The target is a DUF1697 domain-containing protein, with the sequence: MKSYIALLRGINISGKNKIIMSELKASFVELGYSEVSTYLNSGNVVFLSDVDDSKVISNTIRLMIKKQFELEIPVFIISQEELKDILNNAPNWWGDNNKEIYDNLIFMFPDLSYGEFYDEVGNPKEEYEKVYHYKNAIFWSFSRKDYKKTNWWSKTASSNVSDKITIRTANTVRKIVGMR

The starting binder is a nanobody, numbered sequentially along its chain: QVQLVESGGGPVEAGGSLRLSCAASGRTFSKYTFAWFRQAPGKEREFLSVLRPGSGSASIADSVKGRFTMSRDPAKITVYLQMNGLKPEDTAVYYCAAVNRKYLQEPDSTESYFDWGQGTQVTVSS

Backbone model:
Amino acid sequence: MKSYIALLRGINISGKNKIIMSELKASFVELGYSEVSTYLNSGNVVFLSDVDDSKVISNTIRLMIKKQFELEIPVFIISQEELKDILNNAPNWWGDNNKEIYDNLIFMFPDLSYGEFYDEVGNPKEEYEKVYHYKNAIFWSFSRKDYKKTNWWSKTASSNVSDKITIRTANTVRKIVGMR
Amino acid sequence: QVQLVESGGGPVEAGGSLRLSCAASGRTFSKYTFAWFRQAPGKEREFLSVLRPGSGSASIADSVKGRFTMSRDPAKITVYLQMNGLKPEDTAVYYCAAVNRKYLQEPDSTESYFDWGQGTQVTVSS
């Protein structure tokens, strides 16, 4: 068995895609996953799977959500080992628990390359935001007071690639990488 | 950025109701996502509700679902938290929070919000 993390995109967002976390957890158990834990209402689920194929796991969960909750929800899957590797390669400016800094990790779904992402969103504004690409993730940080001066604040929210990424804060990913 | 000022707190008996107000300032009120959090003594801030721009309904935390509702009045540039059936465990400082982003990735995380009010105390006696 291997430990995986599911990141659901766009659930429980004011008036849309309502999913009760206890029901979601029960549905994961029904699929045959074990040691299922949820974190926050934004759809972070840690679980054990006998299937060692993130694409199979992602499709299985997406179809279950469509059947049981009648919702079309993109599901990002990563093993805890892979997330730990990503976090071990964080740049020195990321994740210092500084309340004035917004530290993010952008996850790109399998059908989106960094080159495609970059072509769509454009250059970060180096004076106001820092980025570092590692594997299928991008570390992205900026001063909270300067968010309007960044390029990626608006571009990650409104570009053609926004439905092919999901974003979590450093505190969230550090929590879920160590859960269980 | 937006400045936020909460009001409407105070003492209330168990079973009672209160409506909290969060007065906002800034020319882009209609683009902000607003949330309510609370912090009981010795505890971390707890998410209560969030309302994004253009939505007719808020997302409410399971712990207060059915008792609390959230709304906004664009004409008064104000956000409300209606609290019914109050219990002693609802005693806390209540905070209004905001961020200039319609589609939040983590609406129930304090880190998602860039502007915070000073808080208003709610004390529920038995």
């Amino acid at each position: 068995m291997k430990s995986y993390i599911a990141l659901l995109r766009g659930i429980n967002i004011s008036g849309k895609n309502k999913i009760i976390m206890s029901e979601l957890k029960a549905s994961f158990v029904e699929l045959g996953y074990s040691e299922v834990s949820t974190y926050l209402n934004s759809g972070n689920v840690v679980f054990l799977s006998d299937v060692d194929d993130s694409k199979v796991i992602s499709n299985t969960i997406r179809l279950m959500i469509k059947k049981q909750f009648e919702l079309e929800i993109p599901v990002f899957i990563i093993s805890q080992e892979e997330l730990k590797d990503i976090l071990n390669n964080a740049p020195n400016w990321w994740g210092d628990n500084n309340k004035e800094i917004y530290d993010n990790l952008i996850f790109m779904f399998p059908d989106l390359s960094y080159g495609e992402f970059y072509d769509e969103v454009g250059n970060p504004k180096e004076e106001y935001e820092k980025v570092y690409h590692y594997k299928n993730a991008i570390f992205w940080s900026f001063s909270r007071k300067d968010y309007k001066k960044t390029n990626w604040w608006s571009k990650t929210a409104s570009s053609n690639v926004s439905d092919k990424i999901t974003i979590r804060t450093a505190n969230t990913v550090r929590k879920i990488v160590g859960m269980r | 950025q937006v400045q936020l000022v909460e009001s409407g707190g105070g003492p209330v008996e168990a079973g009672g109701s209160l409506r909290l107000s969060c007065a906002a300032s800034g020319r882009t009120f209609s683009k902000y996502t607003f949330a309510w959090f609370r912090q009981a003594p010795g505890k971390e801030r707890e998410f209560l509700s969030v309302l994004r721009p253009g939505s007719g309904s808020a997302s409410i935390a399971d712990s207060v679902k059915g008792r609390f509702t959230m709304s906004r009045d664009p004409a008064k540039i104000t956000v409300y938290l209606q609290m019914n059936g109050l219990k002693p465990e609802d005693t806390a400082v209540y905070y209004c929070a905001a961020v200039n982003r319609k589609y939040l990735q983590e609406p129930d995380s304090t880190e998602s919000y860039f502007d915070w009010g000073q808080g208003t105390q709610v004390t529920v006696s038995s």

All structures and effects on binding described here come from computation, not from experiment.

The first trial, R101A, is predicted to leave the nanobody a weaker binder. Arg101, in the binder's CDR3 loop, lies against target Trp153 and hydrogen bonds to its backbone and to Thr156. Alanine makes no lasting contact, and binder Val99 and Asn100 also lose their contacts with Trp153, suggesting that the long side chain helps seat this stretch of the loop.

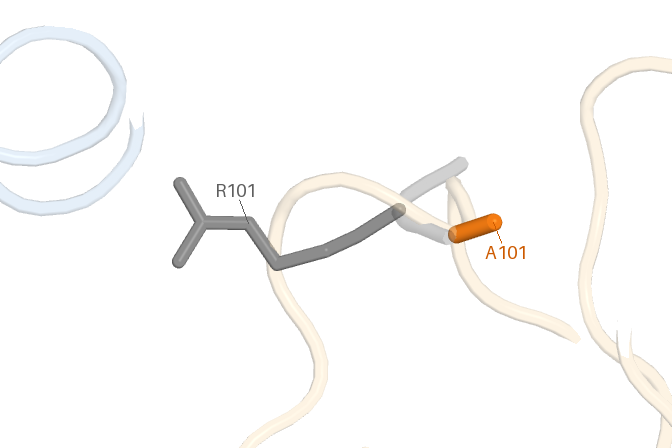
R101A, with no target residue near enough to draw; close-ups show the old side chain in gray, the new one in orange and target residues in blue. Each close-up shows one of several predicted models, with close polar atoms joined by dashes; the discussion ignores those that don't recur across predictions.

Predicted binding deteriorates sharply after F114W. Binder Phe114, late in CDR3, sits among target Tyr102, Phe142, Arg144, Tyr147 and Trp153. The variant cannot be placed reliably on the target, so its contacts are unknown. This largely aromatic pocket may fit a phenyl ring too closely to accept an indole.

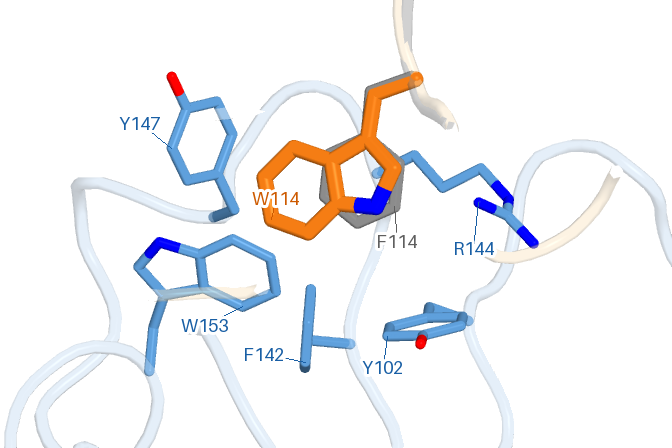
F114W with target Tyr102, Phe142, Arg144, Tyr147 and Trp153.

Once E106Y is made, the binder is expected to grip far more loosely than the baseline, the best design so far. Glu106 of CDR3 rests against target Arg168 and Thr172 and hydrogen bonds to Thr169 and Thr172. No dependable complex emerges with tyrosine, whose bulky, neutral ring is probably a poor replacement for a carboxylate at this polar site.

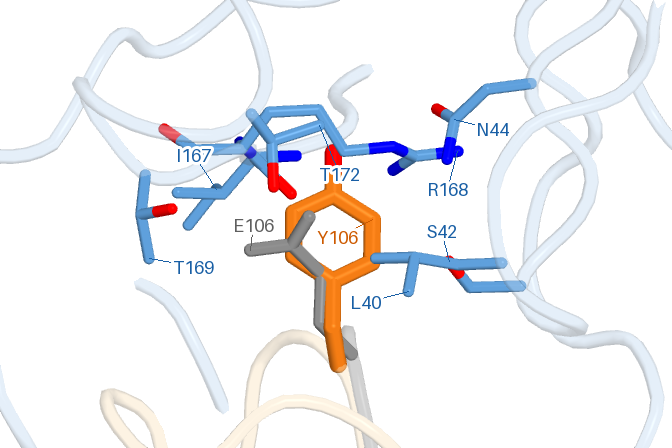
E106Y with nearby target residues, including Arg168, Thr169 and Thr172.

Swapping in L51I + F114Y gives a much weaker binder in the model. Binder Leu51, in CDR2, only grazes target Ser14, whereas Phe114 fills the aromatic pocket. The variant's binding mode is uncertain. The added hydroxyl at 114 is the likelier cause, although this trial cannot separate the substitutions.

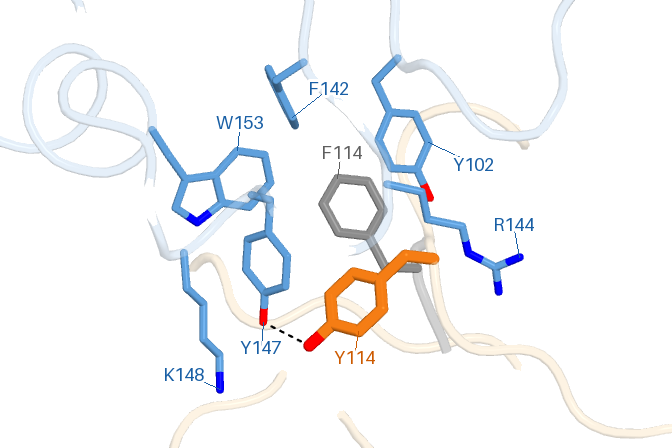
F114Y with target Tyr102, Phe142, Arg144, Tyr147, Lys148 and Trp153.

Computed binding falls steeply with S55F + Q105T. Binder Ser55, in CDR2, hydrogen bonds to target Ser14, while Gln105, in CDR3, hydrogen bonds to Thr166 and lies against Ile167. Phenylalanine lacks the serine hydroxyl and threonine lacks the reach of glutamine. Either could be responsible, and the model offers no trustworthy complex to inspect.

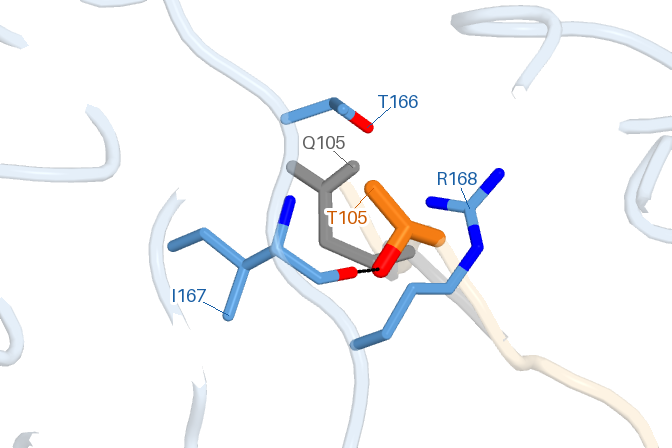
Q105T with target Thr166, Ile167 and Arg168.

With F114Y alone, the predicted grip is far looser than the baseline's, again without a well-defined placement. The hydroxyl is therefore enough to account for the result of L51I + F114Y. Together with F114W, this suggests that the target pocket has little room for any addition to the phenyl ring.

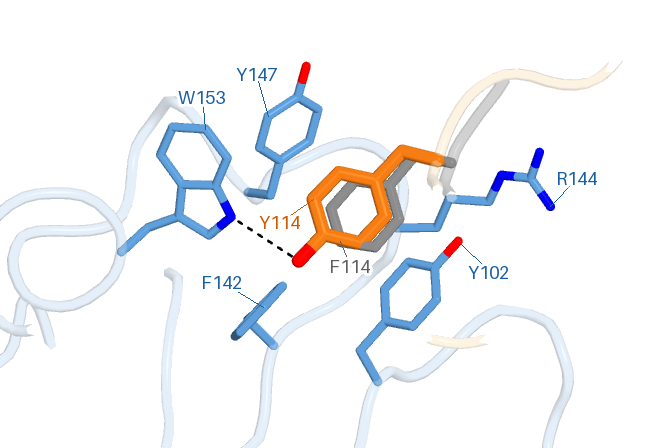
F114Y with target Tyr102, Phe142, Arg144, Tyr147 and Trp153.

E111N is predicted to make the nanobody a much weaker binder. Glu111 of CDR3 hydrogen bonds to and lies against target Thr169 and Asn171, while its backbone bonds to Arg144. The variant's position on the target is unresolved. Asparagine is also polar, but it is shorter and uncharged, so reach or charge may matter here.

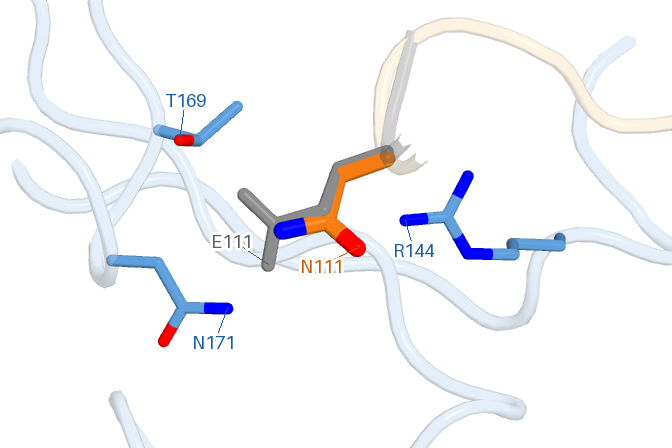
E111N with target Arg144, Thr169 and Asn171.

Modelled binding deteriorates greatly after S57T + R101V, and no reliable complex results. Binder Ser57, in CDR2, bonds to target Ser14 through its backbone, which threonine could in principle still do. Valine cannot reproduce the hydrogen bonds of the Arg101 side chain to target Trp153 and Thr156. That fits the R101A result, but the larger loss cannot be assigned to either substitution.

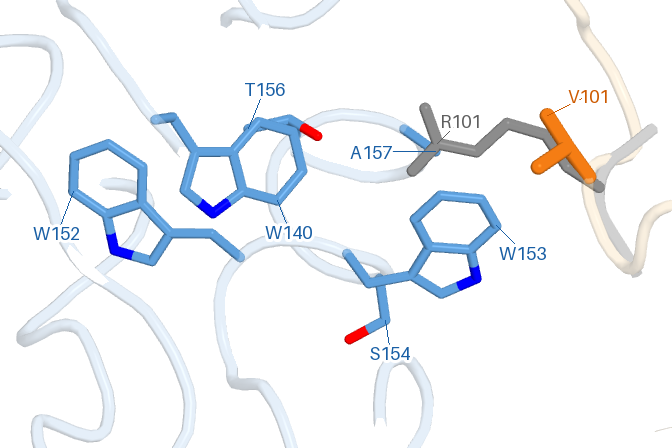
R101V with nearby target residues, including Trp153, Ser154 and Thr156.

Once K102G is made, the binder is predicted to grip more tightly, and this variant becomes the baseline. Neither lysine nor glycine at this CDR3 position holds a steady contact. Elsewhere, binder Val50 meets target Ile13 and Ser59 engages Asn12, while Arg52 and Ser55 give up hydrogen bonds to Ser14. The benefit appears indirect: glycine may permit a better loop conformation, or removing a positive charge may help near a target surface rich in basic residues.

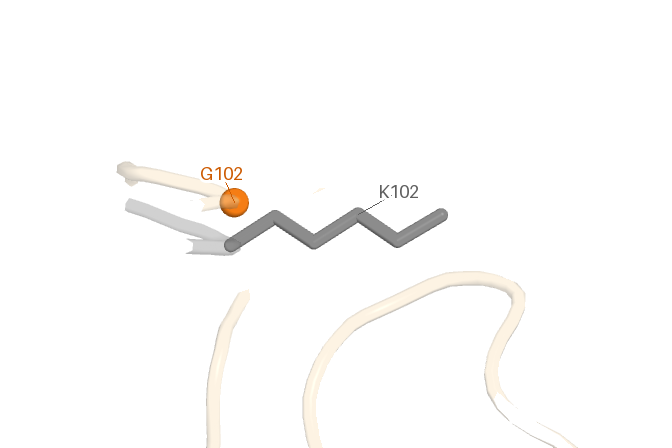
K102G, with no target residue near enough to draw.

Introducing E106T + S112M leaves a far weaker binder by prediction. Binder Thr106 touches target Ser42 and Arg168 but lacks the glutamate's hydrogen bonds to the Thr169 backbone and Thr172. Met112, also in CDR3, settles against target Tyr102, which serine only brushed. The lost hydrogen bonds are a plausible cause, in line with E106Y, though the substitutions are not tested separately.

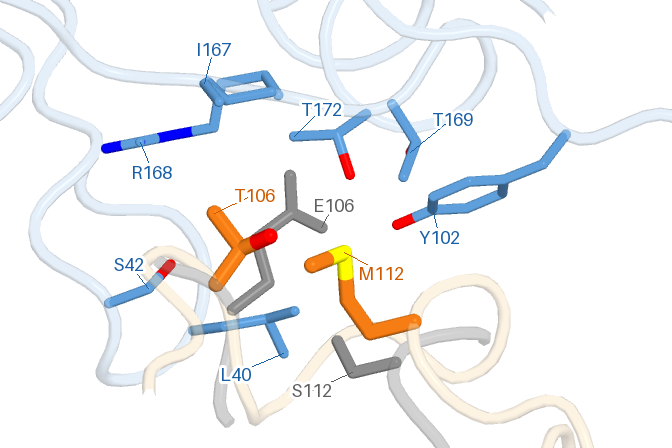
E106T + S112M with target residues including Ser42, Tyr102, Arg168, Thr169 and Thr172.

Predicted binding improves after Y103M, which is carried forward. In the baseline, Tyr103 of CDR3 lies against target Arg9 and hydrogen bonds to it. Methionine instead contacts Thr156, Ala157, Ile165 and Ile167, a mostly nonpolar patch that should suit a flexible, hydrophobic side chain. Binder Tyr32, in CDR1, gains a hydrogen bond to target Lys148, and Val99 and Asn100 gain contacts with Tyr147, although Arg101 loses some of its hold on Trp153.

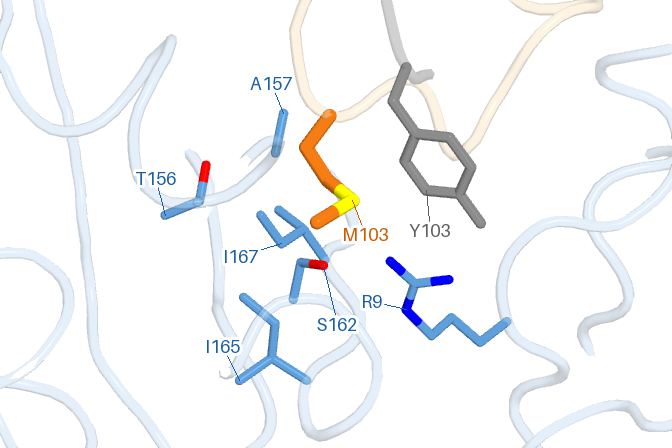
Y103M with target Arg9, Thr156, Ala157, Ser162, Ile165 and Ile167.

With A58K + D115M, the expected grip is much looser than the baseline's. Binder position 58, in CDR2, hardly reaches target Ser14 and Gly15 as either residue, and Met115, in CDR3, loses the aspartate's marginal contact with Tyr147. These small local changes do not explain the size of the effect. The binder does lose hydrogen bonds elsewhere, from Tyr32 to target Lys148 and from Ser57 to Gly15.

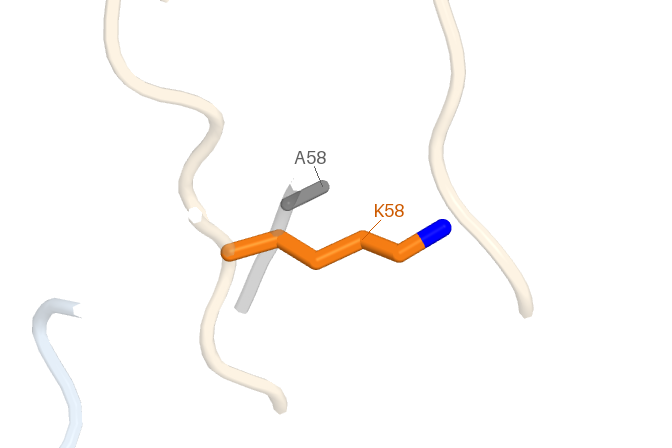
A58K, with no target residue near enough to draw.

Swapping in N100W + Q105E is predicted to yield a stronger binder, which becomes the new baseline. Binder Trp100 keeps the asparagine's backbone hydrogen bonds to target Tyr147 and Trp153 and its packing on Tyr147 and Lys148, and also rests against Trp153. Glu105 retains the glutamine's hydrogen bonds to target Gly10 and Thr166, adds one to the Ile167 backbone and forms a salt bridge with Arg168. Both aromatic packing and charge pairing are plausible gains, and their shares are unknown.

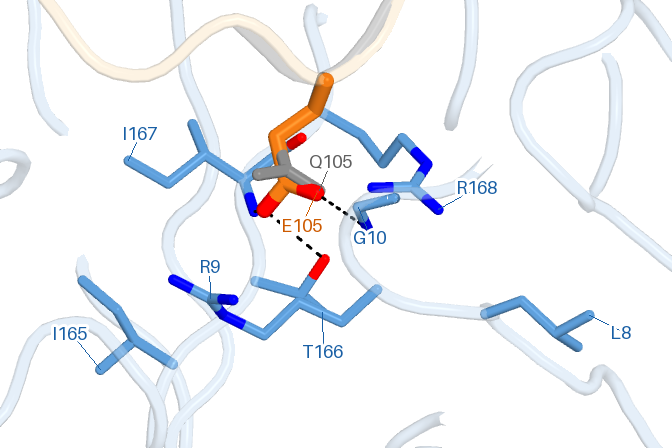
Q105E with nearby target residues, including Gly10, Thr166, Ile167 and Arg168.

Computed binding deteriorates severely after E111I. Binder Ile111 keeps the backbone hydrogen bond to target Arg144 and lies against Tyr102 and Thr169, but it cannot make the glutamate's side-chain hydrogen bonds to Thr169 and Asn171. Nonpolar contact apparently does not compensate for them.

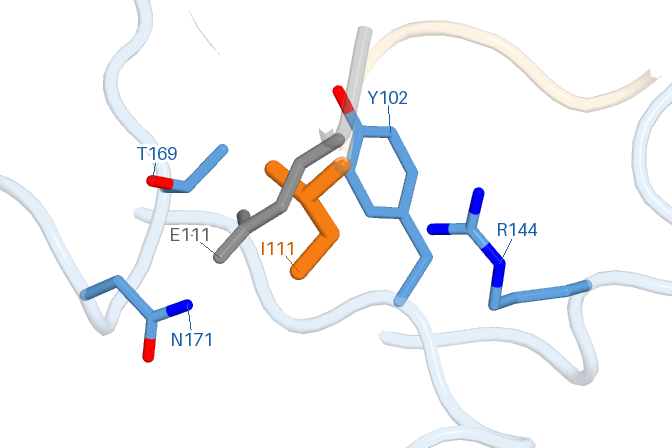
E111I with target Tyr102, Arg144, Thr169 and Asn171.

Once D108T is made, the modelled grip is far looser than the baseline's. Asp108 of CDR3 lies against target Leu40 and Asn41 and hydrogen bonds to the Asn41 backbone. Threonine keeps only the packing on Asn41, and binder Val50 and Ser59 lose contact with target Ile13. The aspartate may anchor this part of the loop in a way that a branched, neutral residue cannot.

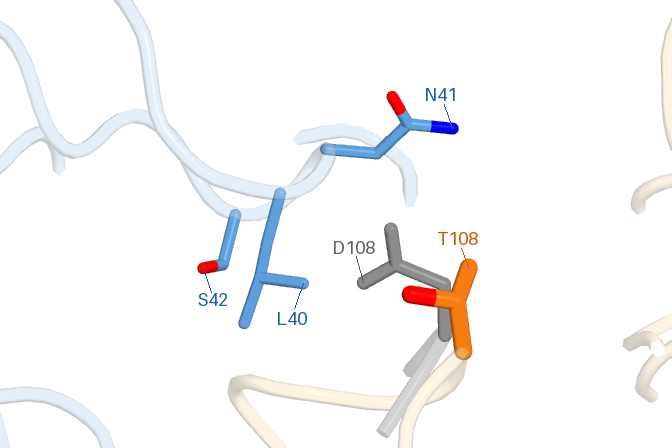
D108T with target Leu40, Asn41 and Ser42.

A58T + G102S leaves a much weaker binder in the prediction. Binder Thr58 gains a backbone hydrogen bond to target Gly15, but Ser57 loses its own, and Ser59 loses its bond to Asn12. Binder Ser102, like glycine, scarcely touches the target. Reduced backbone freedom at 102 could contribute, but so could the rearranged CDR2 contacts.

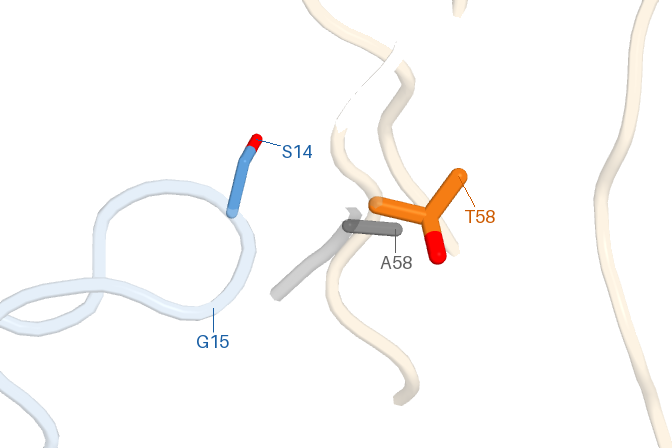
A58T with target Ser14 and Gly15.

Predicted binding declines after E111Y, though less steeply than after E111I. Binder Tyr111 hydrogen bonds to the backbones of target Ile101 and Asp103 and lies against the target's Tyr102, Arg144 and Thr169. These new bonds may partly offset the loss of those to Thr169 and Asn171. Binder Met103 also loses contact with target Ala157, Ser162 and Ile165.

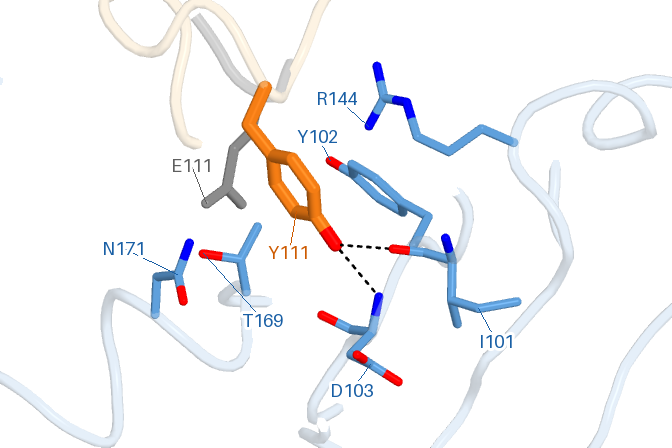
E111Y with target Ile101, Tyr102, Asp103, Arg144, Thr169 and Asn171.

With the reversion G102K, the binder is expected to grip far more loosely than the baseline. The lysine again makes no steady contact. Binder Arg101 regains contacts with target Trp153 and Thr156, but Met103 comes away from Ala157, Ser162 and Ile165. This suggests that glycine matters by letting the loop place its neighbor on the nonpolar patch, although a charge effect remains possible.

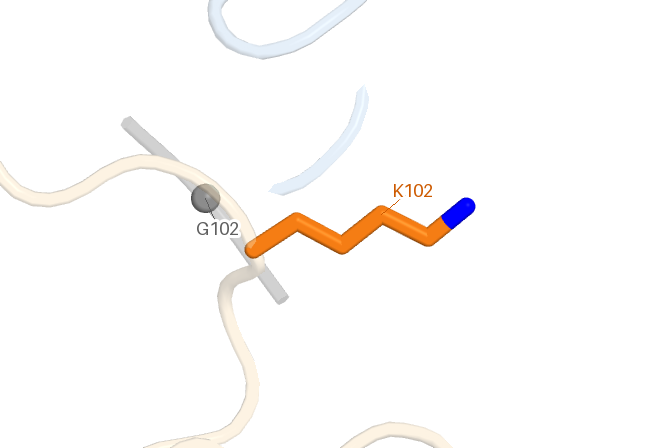
G102K, with no target residue near enough to draw.

The best design overall carries N100W + K102G + Y103M + Q105E, all in CDR3. It is predicted to bind far better than the starting nanobody, with a confidently modelled interface.

Its sequence is: QVQLVESGGGPVEAGGSLRLSCAASGRTFSKYTFAWFRQAPGKEREFLSVLRPGSGSASIADSVKGRFTMSRDPAKITVYLQMNGLKPEDTAVYYCAAVWRGMLEEPDSTESYFDWGQGTQVTVSS

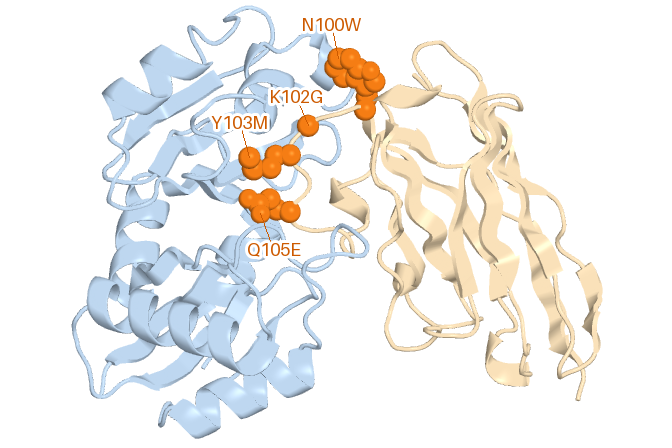
The final complex, with the target in pale blue, the binder in pale orange and the side chains that differ from the start as orange spheres.

Against this target, the predictions favor an interface carried mainly by CDR3, combining nonpolar packing with well-placed acidic residues. Binder position 114 is best kept as phenylalanine, in the pocket formed by target Tyr102, Phe142, Arg144, Tyr147 and Trp153. Position 103 favors methionine against target Ala157, Ile165 and Ile167, preceded by glycine at 102. Binder Glu106 supplies hydrogen bonds to target Thr169 and Thr172, Asp108 to the Asn41 backbone, and Glu111 to Thr169 and Asn171. Tryptophan at 100, beside target Tyr147 and Trp153, and glutamate at 105, paired with Arg168, are favored as a combination. CDR2 adds contacts along the target loop from Asn12 to Gly15, and no trial that alters it improves predicted binding.

The predictions disfavor enlarging binder Phe114, even by a hydroxyl, replacing the acids at 106, 108 or 111 with the neutral residues tried, and restoring lysine at 102. Shortening Arg101 is unfavorable in the starting design, although this residue has no steady contact in the final one. New contacts alone are a poor guide, since several variants gain them and are still predicted to bind more weakly.